Interviewer: How does an antibody grip a patch where acidic and basic side chains sit among nonpolar ones and exposed backbone? That is the problem on bacterial large ribosomal subunit protein bL17.

The target is: MKHQKNFKRLNMAGPLRMAVLRNQVISLIMNGSLTTTKARAKEARRFAERLVTLARGGNEMTLRRRAKALLPYKEEALVKLFKEIAPRYIERPGGYTRVLLLGRRMSDTAEMARIEWV

The starting Fv is: VH: QVQLQQSGPRLVRPSQTLSLTCAISGDSISSSSAIWSWIRQSPSRGLEWLGRTFYYSTWYNDYAVSVKSRITVNPDTSRNQFTLQLNSVTPEDTALYYCARLRRGTGKSAKGFDYWGQGTLVTVSS VL: QSALTQPASVSGSPGQSITISCTGTSSDVGGFKYFSWYQQHPDKAPKVLLYEVSKRPSGVSSRFSGSKSGNTASLTISGLQAEDQADYHCSSLASPSTRVFGGGTKLTVL

The two are predicted to dock like this:
Amino acid sequence: MKHQKNFKRLNMAGPLRMAVLRNQVISLIMNGSLTTTKARAKEARRFAERLVTLARGGNEMTLRRRAKALLPYKEEALVKLFKEIAPRYIERPGGYTRVLLLGRRMSDTAEMARIEWV
Amino acid sequence: QVQLQQSGPRLVRPSQTLSLTCAISGDSISSSSAIWSWIRQSPSRGLEWLGRTFYYSTWYNDYAVSVKSRITVNPDTSRNQFTLQLNSVTPEDTALYYCARLRRGTGKSAKGFDYWGQGTLVTVSS
Amino acid sequence: QSALTQPASVSGSPGQSITISCTGTSSDVGGFKYFSWYQQHPDKAPKVLLYEVSKRPSGVSSRFSGSKSGNTASLTISGLQAEDQADYHCSSLASPSTRVFGGGTKLTVL
């Protein structure tokens, strides 16, 4: 993932970047893995692991509301996060995903990666 | 004071089911801060984690690969206890069996097995 | 076959410091901070000494300390005393949802 310094603010990447990030994380939750660029995979990892850490706190209304604020588009993904993914990591307070490098894409030589649950 | 009291038969025939019970006092089996586990000990293999049950809005179980096809751990909320069932036992299942609580702490990380039952020596023999 | 390897025995004289090692066979077992240590006297259940590599529960003497380097966790007992003679077991996650114990180390106080 490219570090955001010197020319970006969090809100400069706001609506469009957040929408793409949320869709990628929904795909990771729903499908168990995601293939994308290395930079996007690392960003998706940070966001997905934040969601798992939140959900590990308990399947409670307060935590569900906070997770929905972060990932508002797909209720089915939130259900899977709390009922299937988070309990898997009940003893493990981090490191829920891995990023596997897949080499370069021919069209634009972008470094490709797969993110998946550990 | 949390206490774990074990009960069950100490002699089991080969091919039968080993069944043990762990009764909990001083805590609730449905506590979000506890994970309820079975661990056995033998001279040849030392301590061996077998499996667990825990409550996280519903009940979850996880089992060691070595026994996964034969083991069931069941909570009983009405009696505040949990059971171990190990099917199709052989003499290799002879061991001292413990139940134990794994405590979750602030930030929800495990704090180790802090309370153990008294142990039940189970012999599997003809 | 444990994914955690401990020496079978160690010994020391009263007042000395001794160290017991526990090595994971892979980074999935040994690469994280999920190591815990248990003391077990004869005919008694294990008692937790350390969790998360180096954290001591209330009531455990500060003579027990822990560290980790790479895939190896270490338990150090300083100021060795006769009552420290016991078996010592390490544990870590074998997967996100399963645990493993080391084979155990018998400590003899000479």
């Amino acid at each position: 993932m490219k570090h955001q310094k010197n020319f970006k603010r969090l809100n400069m990447a706001g609506p469009l970047r957040m929408a793409v990030l949320r869709n990628q994380v929904i795909s990771l939750i729903m499908n168990g893995s995601l293939t994308t660029t290395k930079a996007r995979a690392k960003e998706a990892r940070r966001f997905a692991e934040r969601l798992v850490t939140l959900a590990r706190g308990g399947n409670e209304m307060t935590l569900r509301r906070r997770a929905k604020a972060l990932l508002p588009y797909k209720e089915e993904a939130l259900v899977k996060l709390f009922k299937e993914i988070a309990p898997r990591y009940i003893e493990r307070p981090g490191g829920y995903t891995r990023v596997l490098l897949l080499g370069r894409r021919m069209s634009d030589t972008a470094e490709m990666a797969r993110i998946e649950w550990v | 004071q949390v206490q774990l009291q074990q009960s069950g038969p100490r002699l089991v025939r080969p091919s039968q089911t080993l069944s043990l019970t762990c009764a909990i006092s001083g805590d609730s089996i449905s506590s979000s801060s506890a994970i309820w586990s079975w661990i056995r000990q033998s001279p040849s293999r030392g301590l061996e984690w077998l499996g667990r049950t825990f409550y996280y809005s519903t009940w979850y179980n996880d089992y060691a690969v070595s026994v996964k096809s034969r083991i069931t751990v069941n909570p009983d909320t009405s009696r505040n206890q949990f059971t171990l069932q190990l099917n199709s036992v052989t003499p290799e299942d002879t061991a001292l069996y413990y139940c134990a609580r794994l405590r979750r702490g602030t930030g929800k990380s495990a704090k180790g097995f802090d309370y153990w039952g008294q142990g039940t020596l189970v012999t599997v023999s003809s | 076959q444990s994914a955690l390897t401990q020496p079978a025995s160690v010994s020391g004289s009263p007042g000395q410091s001794i160290t017991i090692s526990c090595t994971g066979t892979s980074s999935d077992v040994g690469g994280f901070k999920y190591f815990s240590w248990y003391q077990q006297h004869p005919d008694k259940a294990p008692k937790v000494l350390l969790y998360e590599v180096s954290k001591r529960p209330s009531g455990v003497s500060s003579r027990f300390s822990g560290s980790k380097s790479g895939n190896t966790a270490s338990l150090t007992i300083s100021g060795l005393q006769a009552e420290d003679q016991a078996d010592y077991h390490c544990s870590s996650l074998a997967s996100p949802s399963t645990r493993v114990f080391g084979g155990g180390t018998k400590l003899t106080v000479l």

Designer: Every structure and binding outcome here is a computer prediction, not a measurement. H: and L: mark the binder's heavy and light chains, and target residues have no prefix. Numbering runs sequentially along each chain.

Interviewer: H:R52 forms a salt bridge with E91, and L:S97 grazes R88. What does H:R52Q/L:S97L do?

Designer: It brings a large predicted loss, with no reliable pose. Removing the charge that pairs with E91 is a plausible cause, though the leucine may contribute.

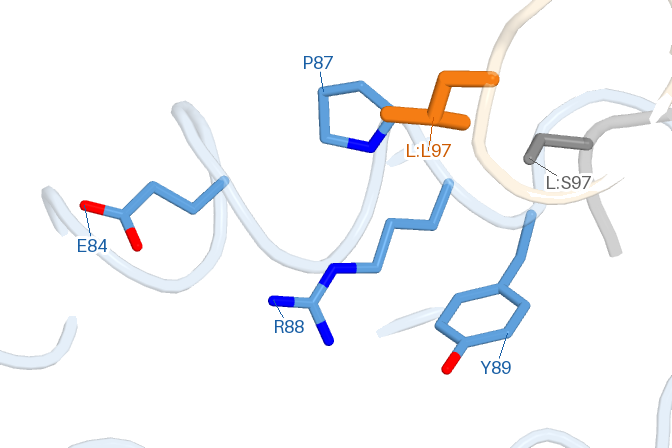
L:S97L, old side chain gray and new orange, with target residues P87, R88 and Y89 in blue. Each close-up shows one of several predicted models, with close polar atoms joined by dashes; the description keeps to bonds found in a majority of the models.

Interviewer: Back on the starting design, H:S57 hydrogen-bonds to N59 and H:L102 rests against E91. What about H:S57G/H:L102I?

Designer: A predicted gain makes this variant the reference, the design that further substitutions build on. Both new residues only brush their partners, while H:F54 gains contact with P87. Glycine may let CDR-H2 settle differently, but neither substitution is isolated.

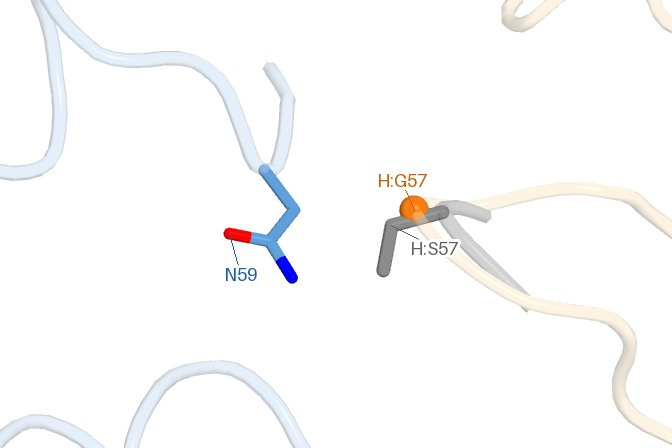
H:S57G beside target N59.

Interviewer: And L:Y34F/L:L93I? The tyrosine lies against R92 and P93 and hydrogen-bonds to the G94 backbone. The leucine contacts E91 and R92.

Designer: The prediction is about level, so the reference stays. Both replacements keep their packing partners, and the missing hydroxyl bond appears dispensable or compensated for.

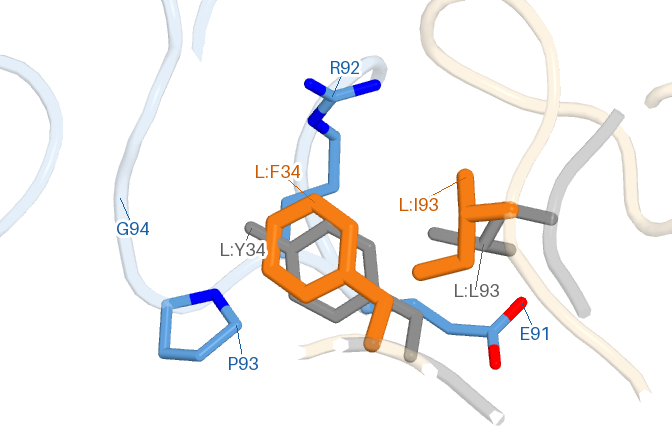
L:Y34F/L:L93I with target E91, R92, P93 and G94.

Interviewer: H:F54 covers P87 and I90, and the H:K108 backbone hydrogen-bonds to R56. How does H:F54I/H:K108R fare?

Designer: The predicted loss is large. Isoleucine keeps I90 but misses P87, and arginine only skims R56 and P93. I90 also loses its contact with H:I35 and its backbone bond to H:R104, suggesting a looser fit around this nonpolar patch.

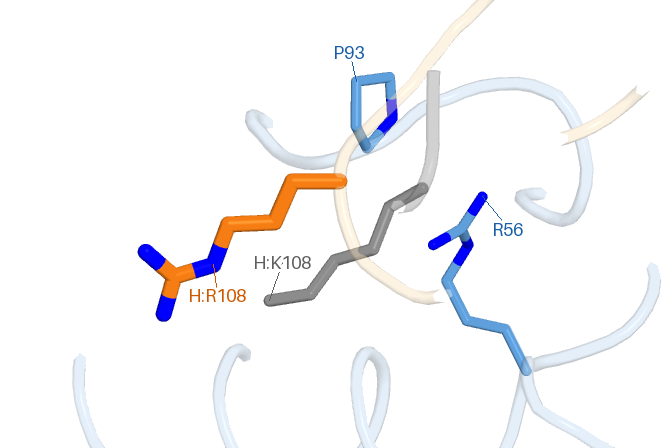
H:K108R near target R56 and P93, with the binders superposed.

Interviewer: H:R104 contacts I90 and bonds to the backbones of R56 and I90, despite R56's like charge. L:S97 is still at the edge of R88. What of H:R104W/L:S97F?

Designer: That gives a large predicted loss and no dependable placement. Tryptophan probably cannot reproduce arginine's hydrogen bonds, and either ring could crowd the interface.

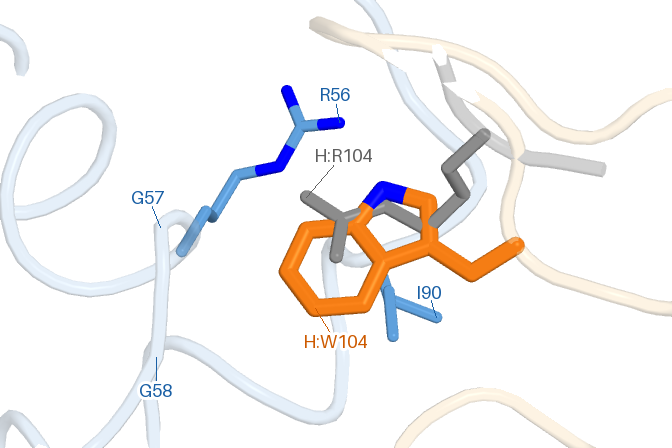
H:R104W with target R56, G57, G58 and I90.

Interviewer: H:R52H/H:K108F changes the arginine paired with E91 and the lysine whose backbone meets R56. The result?

Designer: A large loss is predicted. Phenylalanine keeps the backbone bond and adds G57, but histidine hardly reaches E91. Being shorter and mostly neutral, it likely shares glutamine's shortcoming.

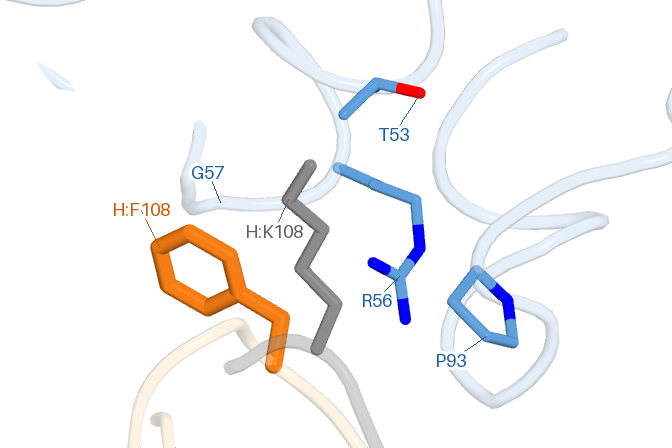
H:K108F with target T53, R56, G57 and P93.

Interviewer: What about H:F54W/H:K108G, enlarging the ring on P87 and I90 and removing the side chain near R56?

Designer: This variant shows a large predicted loss, and its pose is uncertain. Tryptophan may be too bulky, or glycine may loosen CDR-H3, but there are no trustworthy contacts to decide.

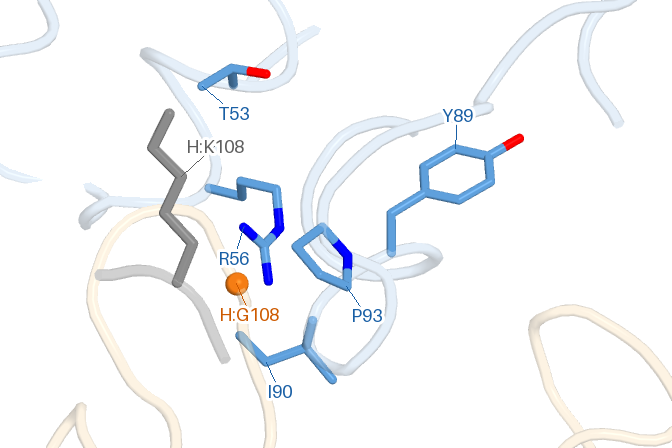
H:K108G near target R56, I90 and P93, overlaid on the reference pose.

Interviewer: H:Y56 spreads over R56, G58, N59, P87 and I90, bonding to the A55 and R56 backbones. L:F32 leans on R92. What follows from H:Y56R/L:F32Y?

Designer: A predicted loss. The new arginine retains only I90, and the new tyrosine lightly touches R92, G95 and V118. The broad contact of the heavy-chain ring is probably missed.

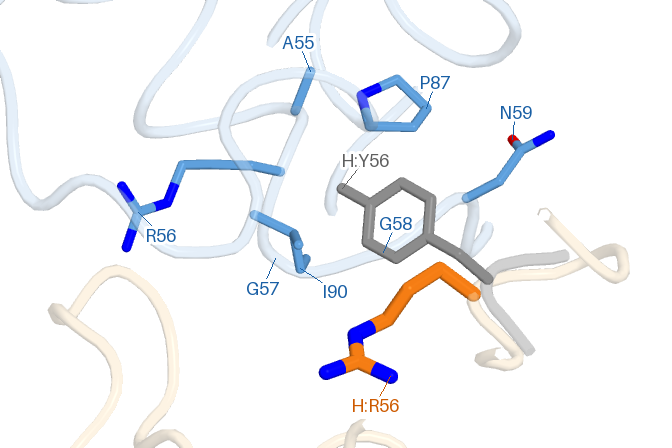
H:Y56R with target A55, R56, N59, P87 and I90.

Interviewer: And H:G57I/L:S97Y, where the old residues just graze N59 and R88, respectively?

Designer: Predicted binding is essentially unchanged, and the reference stands. Isoleucine reaches N59, F82 and K83, while tyrosine brushes R88 and E91. Added contact need not mean added benefit.

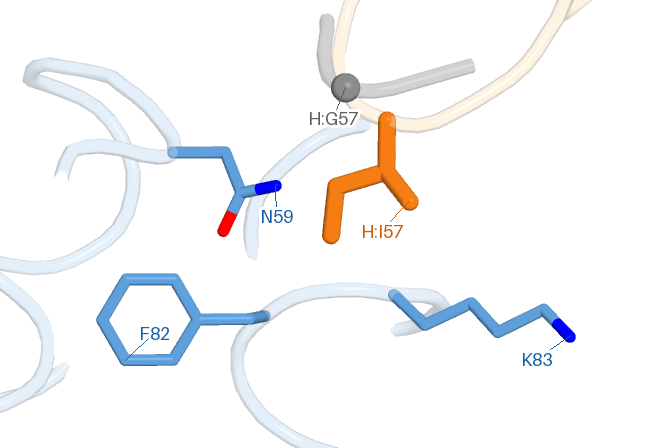
H:G57I with target N59, F82 and K83.

Interviewer: H:Y60 sits against K83 and P87 and bonds to the K83 backbone. L:R99 makes a salt bridge with E91. How about H:Y60R/L:R99E?

Designer: It comes out as a predicted loss. H:R60 preserves the bond and the P87 contact, but L:E99 puts negative charge beside E91. That repulsion is the likelier cause.

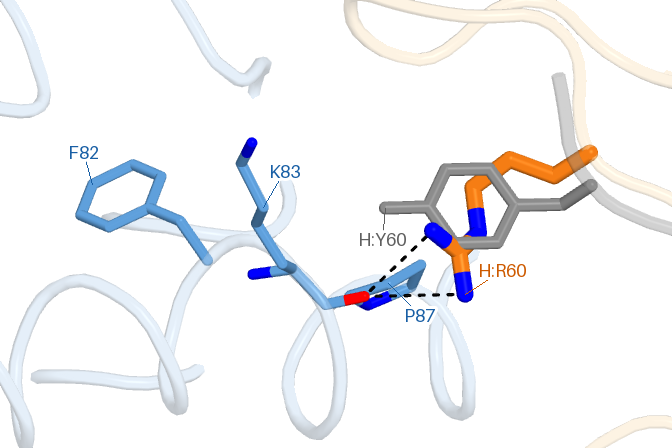
H:Y60R with target F82, K83 and P87.

Interviewer: H:K108R/L:L93K replaces the lysine bonded through its backbone to R56 and the leucine against E91 and R92. What happens?

Designer: The model predicts a large loss. Yet H:R108 keeps the backbone bond and L:K93 forms a salt bridge with E91, so the contacts do not explain it. Burying more positive charge may be costly, though H:K108R also appears in an earlier large loss.

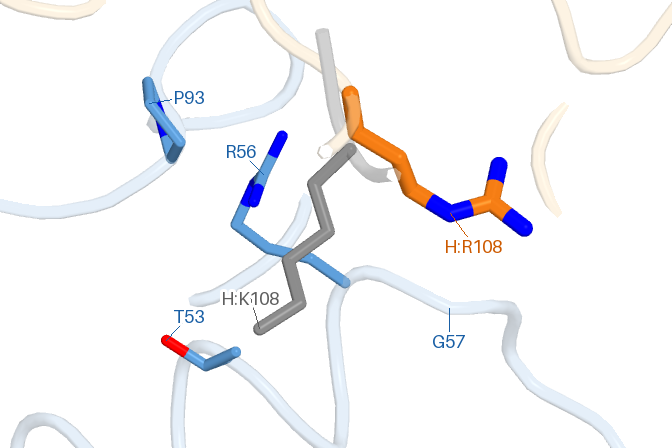
H:K108R with target T53, R56, G57 and P93.

Interviewer: Consider H:Y56F/H:A110Q. The tyrosine has its broad packing and its bonds to A55 and R56, and the alanine touches E91.

Designer: This is a predicted gain and becomes the reference. Phenylalanine gives up those bonds but keeps the packing and adds A86. Glutamine scarcely meets E91, H:I102 closes against it, and H:K108 loses its R56 bond. The ring seems to matter more than its hydroxyl, although the gain belongs to the pair.

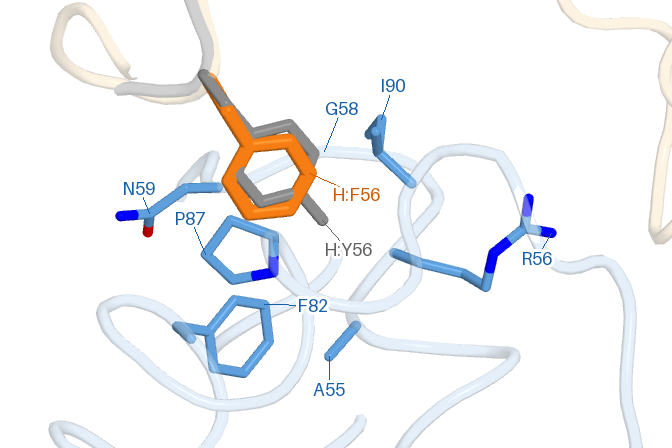
H:Y56F with target A55, R56, N59, P87 and I90.

Interviewer: Neither H:A34 nor L:G31 touches the target consistently. What does H:A34N/L:G31S do?

Designer: The prediction hardly moves, so neither is kept. Serine grazes R92 and asparagine finds no lasting partner, as might be expected of peripheral positions.

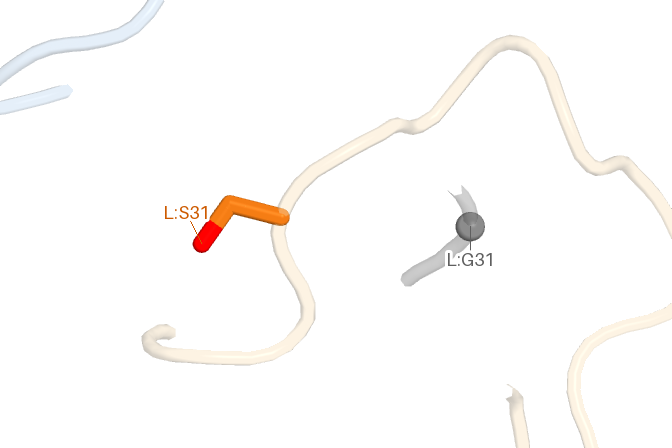
L:G31S with the binders superposed and no target residue near enough to draw.

Interviewer: H:I35 contacts I90 and E91, while H:R104 contacts I90 and bonds to the R56 backbone. What about H:I35D/H:R104E?

Designer: There is a large predicted loss. The binder adopts a different pose, with aspartate pairing with K83 and glutamate skimming G58 and K83. Acids probably suit neither nonpolar I90 nor negative E91.

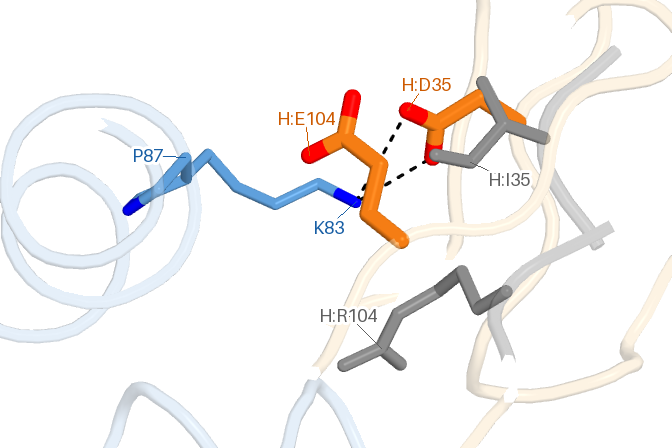
H:I35D/H:R104E near target K83 and P87, with the binders superposed.

Interviewer: L:G30 has no stable contact, and L:S97 only brushes R88. How does L:G30E/L:S97T compare?

Designer: It yields a predicted gain and a new reference. Glutamate engages R92 through a salt bridge and a backbone hydrogen bond, and touches V118. Threonine settles against R88, and L:E52 meets P93. Charge pairing plausibly helps, but threonine's share cannot be separated.

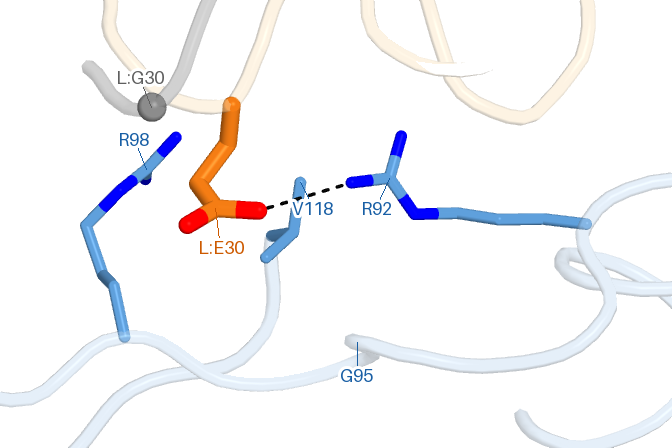
L:G30E with target R92, G95, R98 and V118.

Interviewer: H:Y60 holds the K83 backbone and P87, and L:D28 now pairs with R98. What of H:Y60M/L:D28E?

Designer: The outcome is a predicted loss. Methionine keeps P87 without the hydrogen bond, and glutamate loses R98 despite its unchanged charge. Either missing interaction could be responsible.

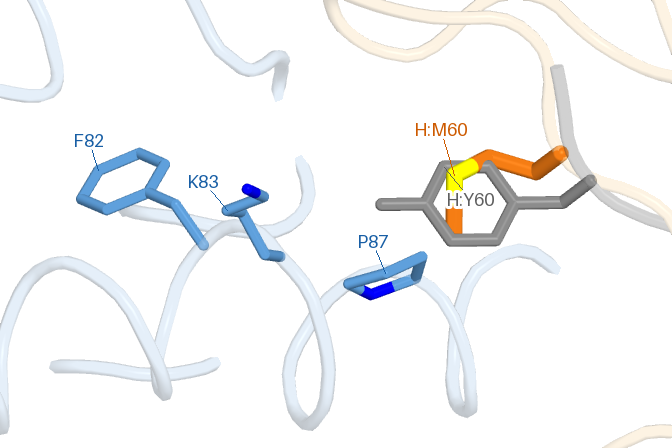
H:Y60M with target F82, K83 and P87.

Interviewer: Which design is best overall?

Designer: The one carrying H:Y56F/H:S57G/H:L102I/H:A110Q/L:G30E/L:S97T, a large predicted gain over the start with a confidently modelled interface.

Its sequence is: VH: QVQLQQSGPRLVRPSQTLSLTCAISGDSISSSSAIWSWIRQSPSRGLEWLGRTFYFGTWYNDYAVSVKSRITVNPDTSRNQFTLQLNSVTPEDTALYYCARIRRGTGKSQKGFDYWGQGTLVTVSS VL: QSALTQPASVSGSPGQSITISCTGTSSDVEGFKYFSWYQQHPDKAPKVLLYEVSKRPSGVSSRFSGSKSGNTASLTISGLQAEDQADYHCSSLASPTTRVFGGGTKLTVL

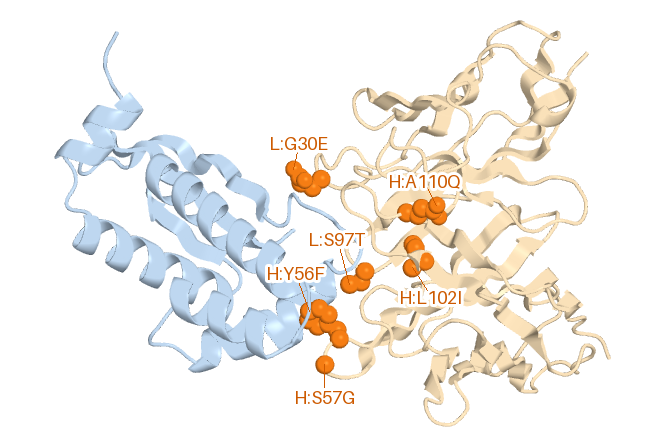
The final complex, with target pale blue, binder pale orange and substituted side chains as orange spheres.

Interviewer: So what does this target want?

Designer: Substitutions come in pairs here, so preferences at single positions are inferences. The predictions favor arginines at H:52 and L:99 around E91, with an aliphatic residue at L:93. They favor phenylalanines at H:54 and H:56 over P87 and I90, supported by nonpolar H:I35, and hydrogen-bond donors such as H:Y60 and H:R104 facing target backbone. On the basic flank, they favor L:E30 toward R92 and L:D28 toward R98, where length seems to matter as well as charge.

H:57 tolerates different sizes. The predictions disfavor acids beside I90 and E91, resizing H:F54, trading the H:56 ring for arginine, and assuming that another salt bridge always helps.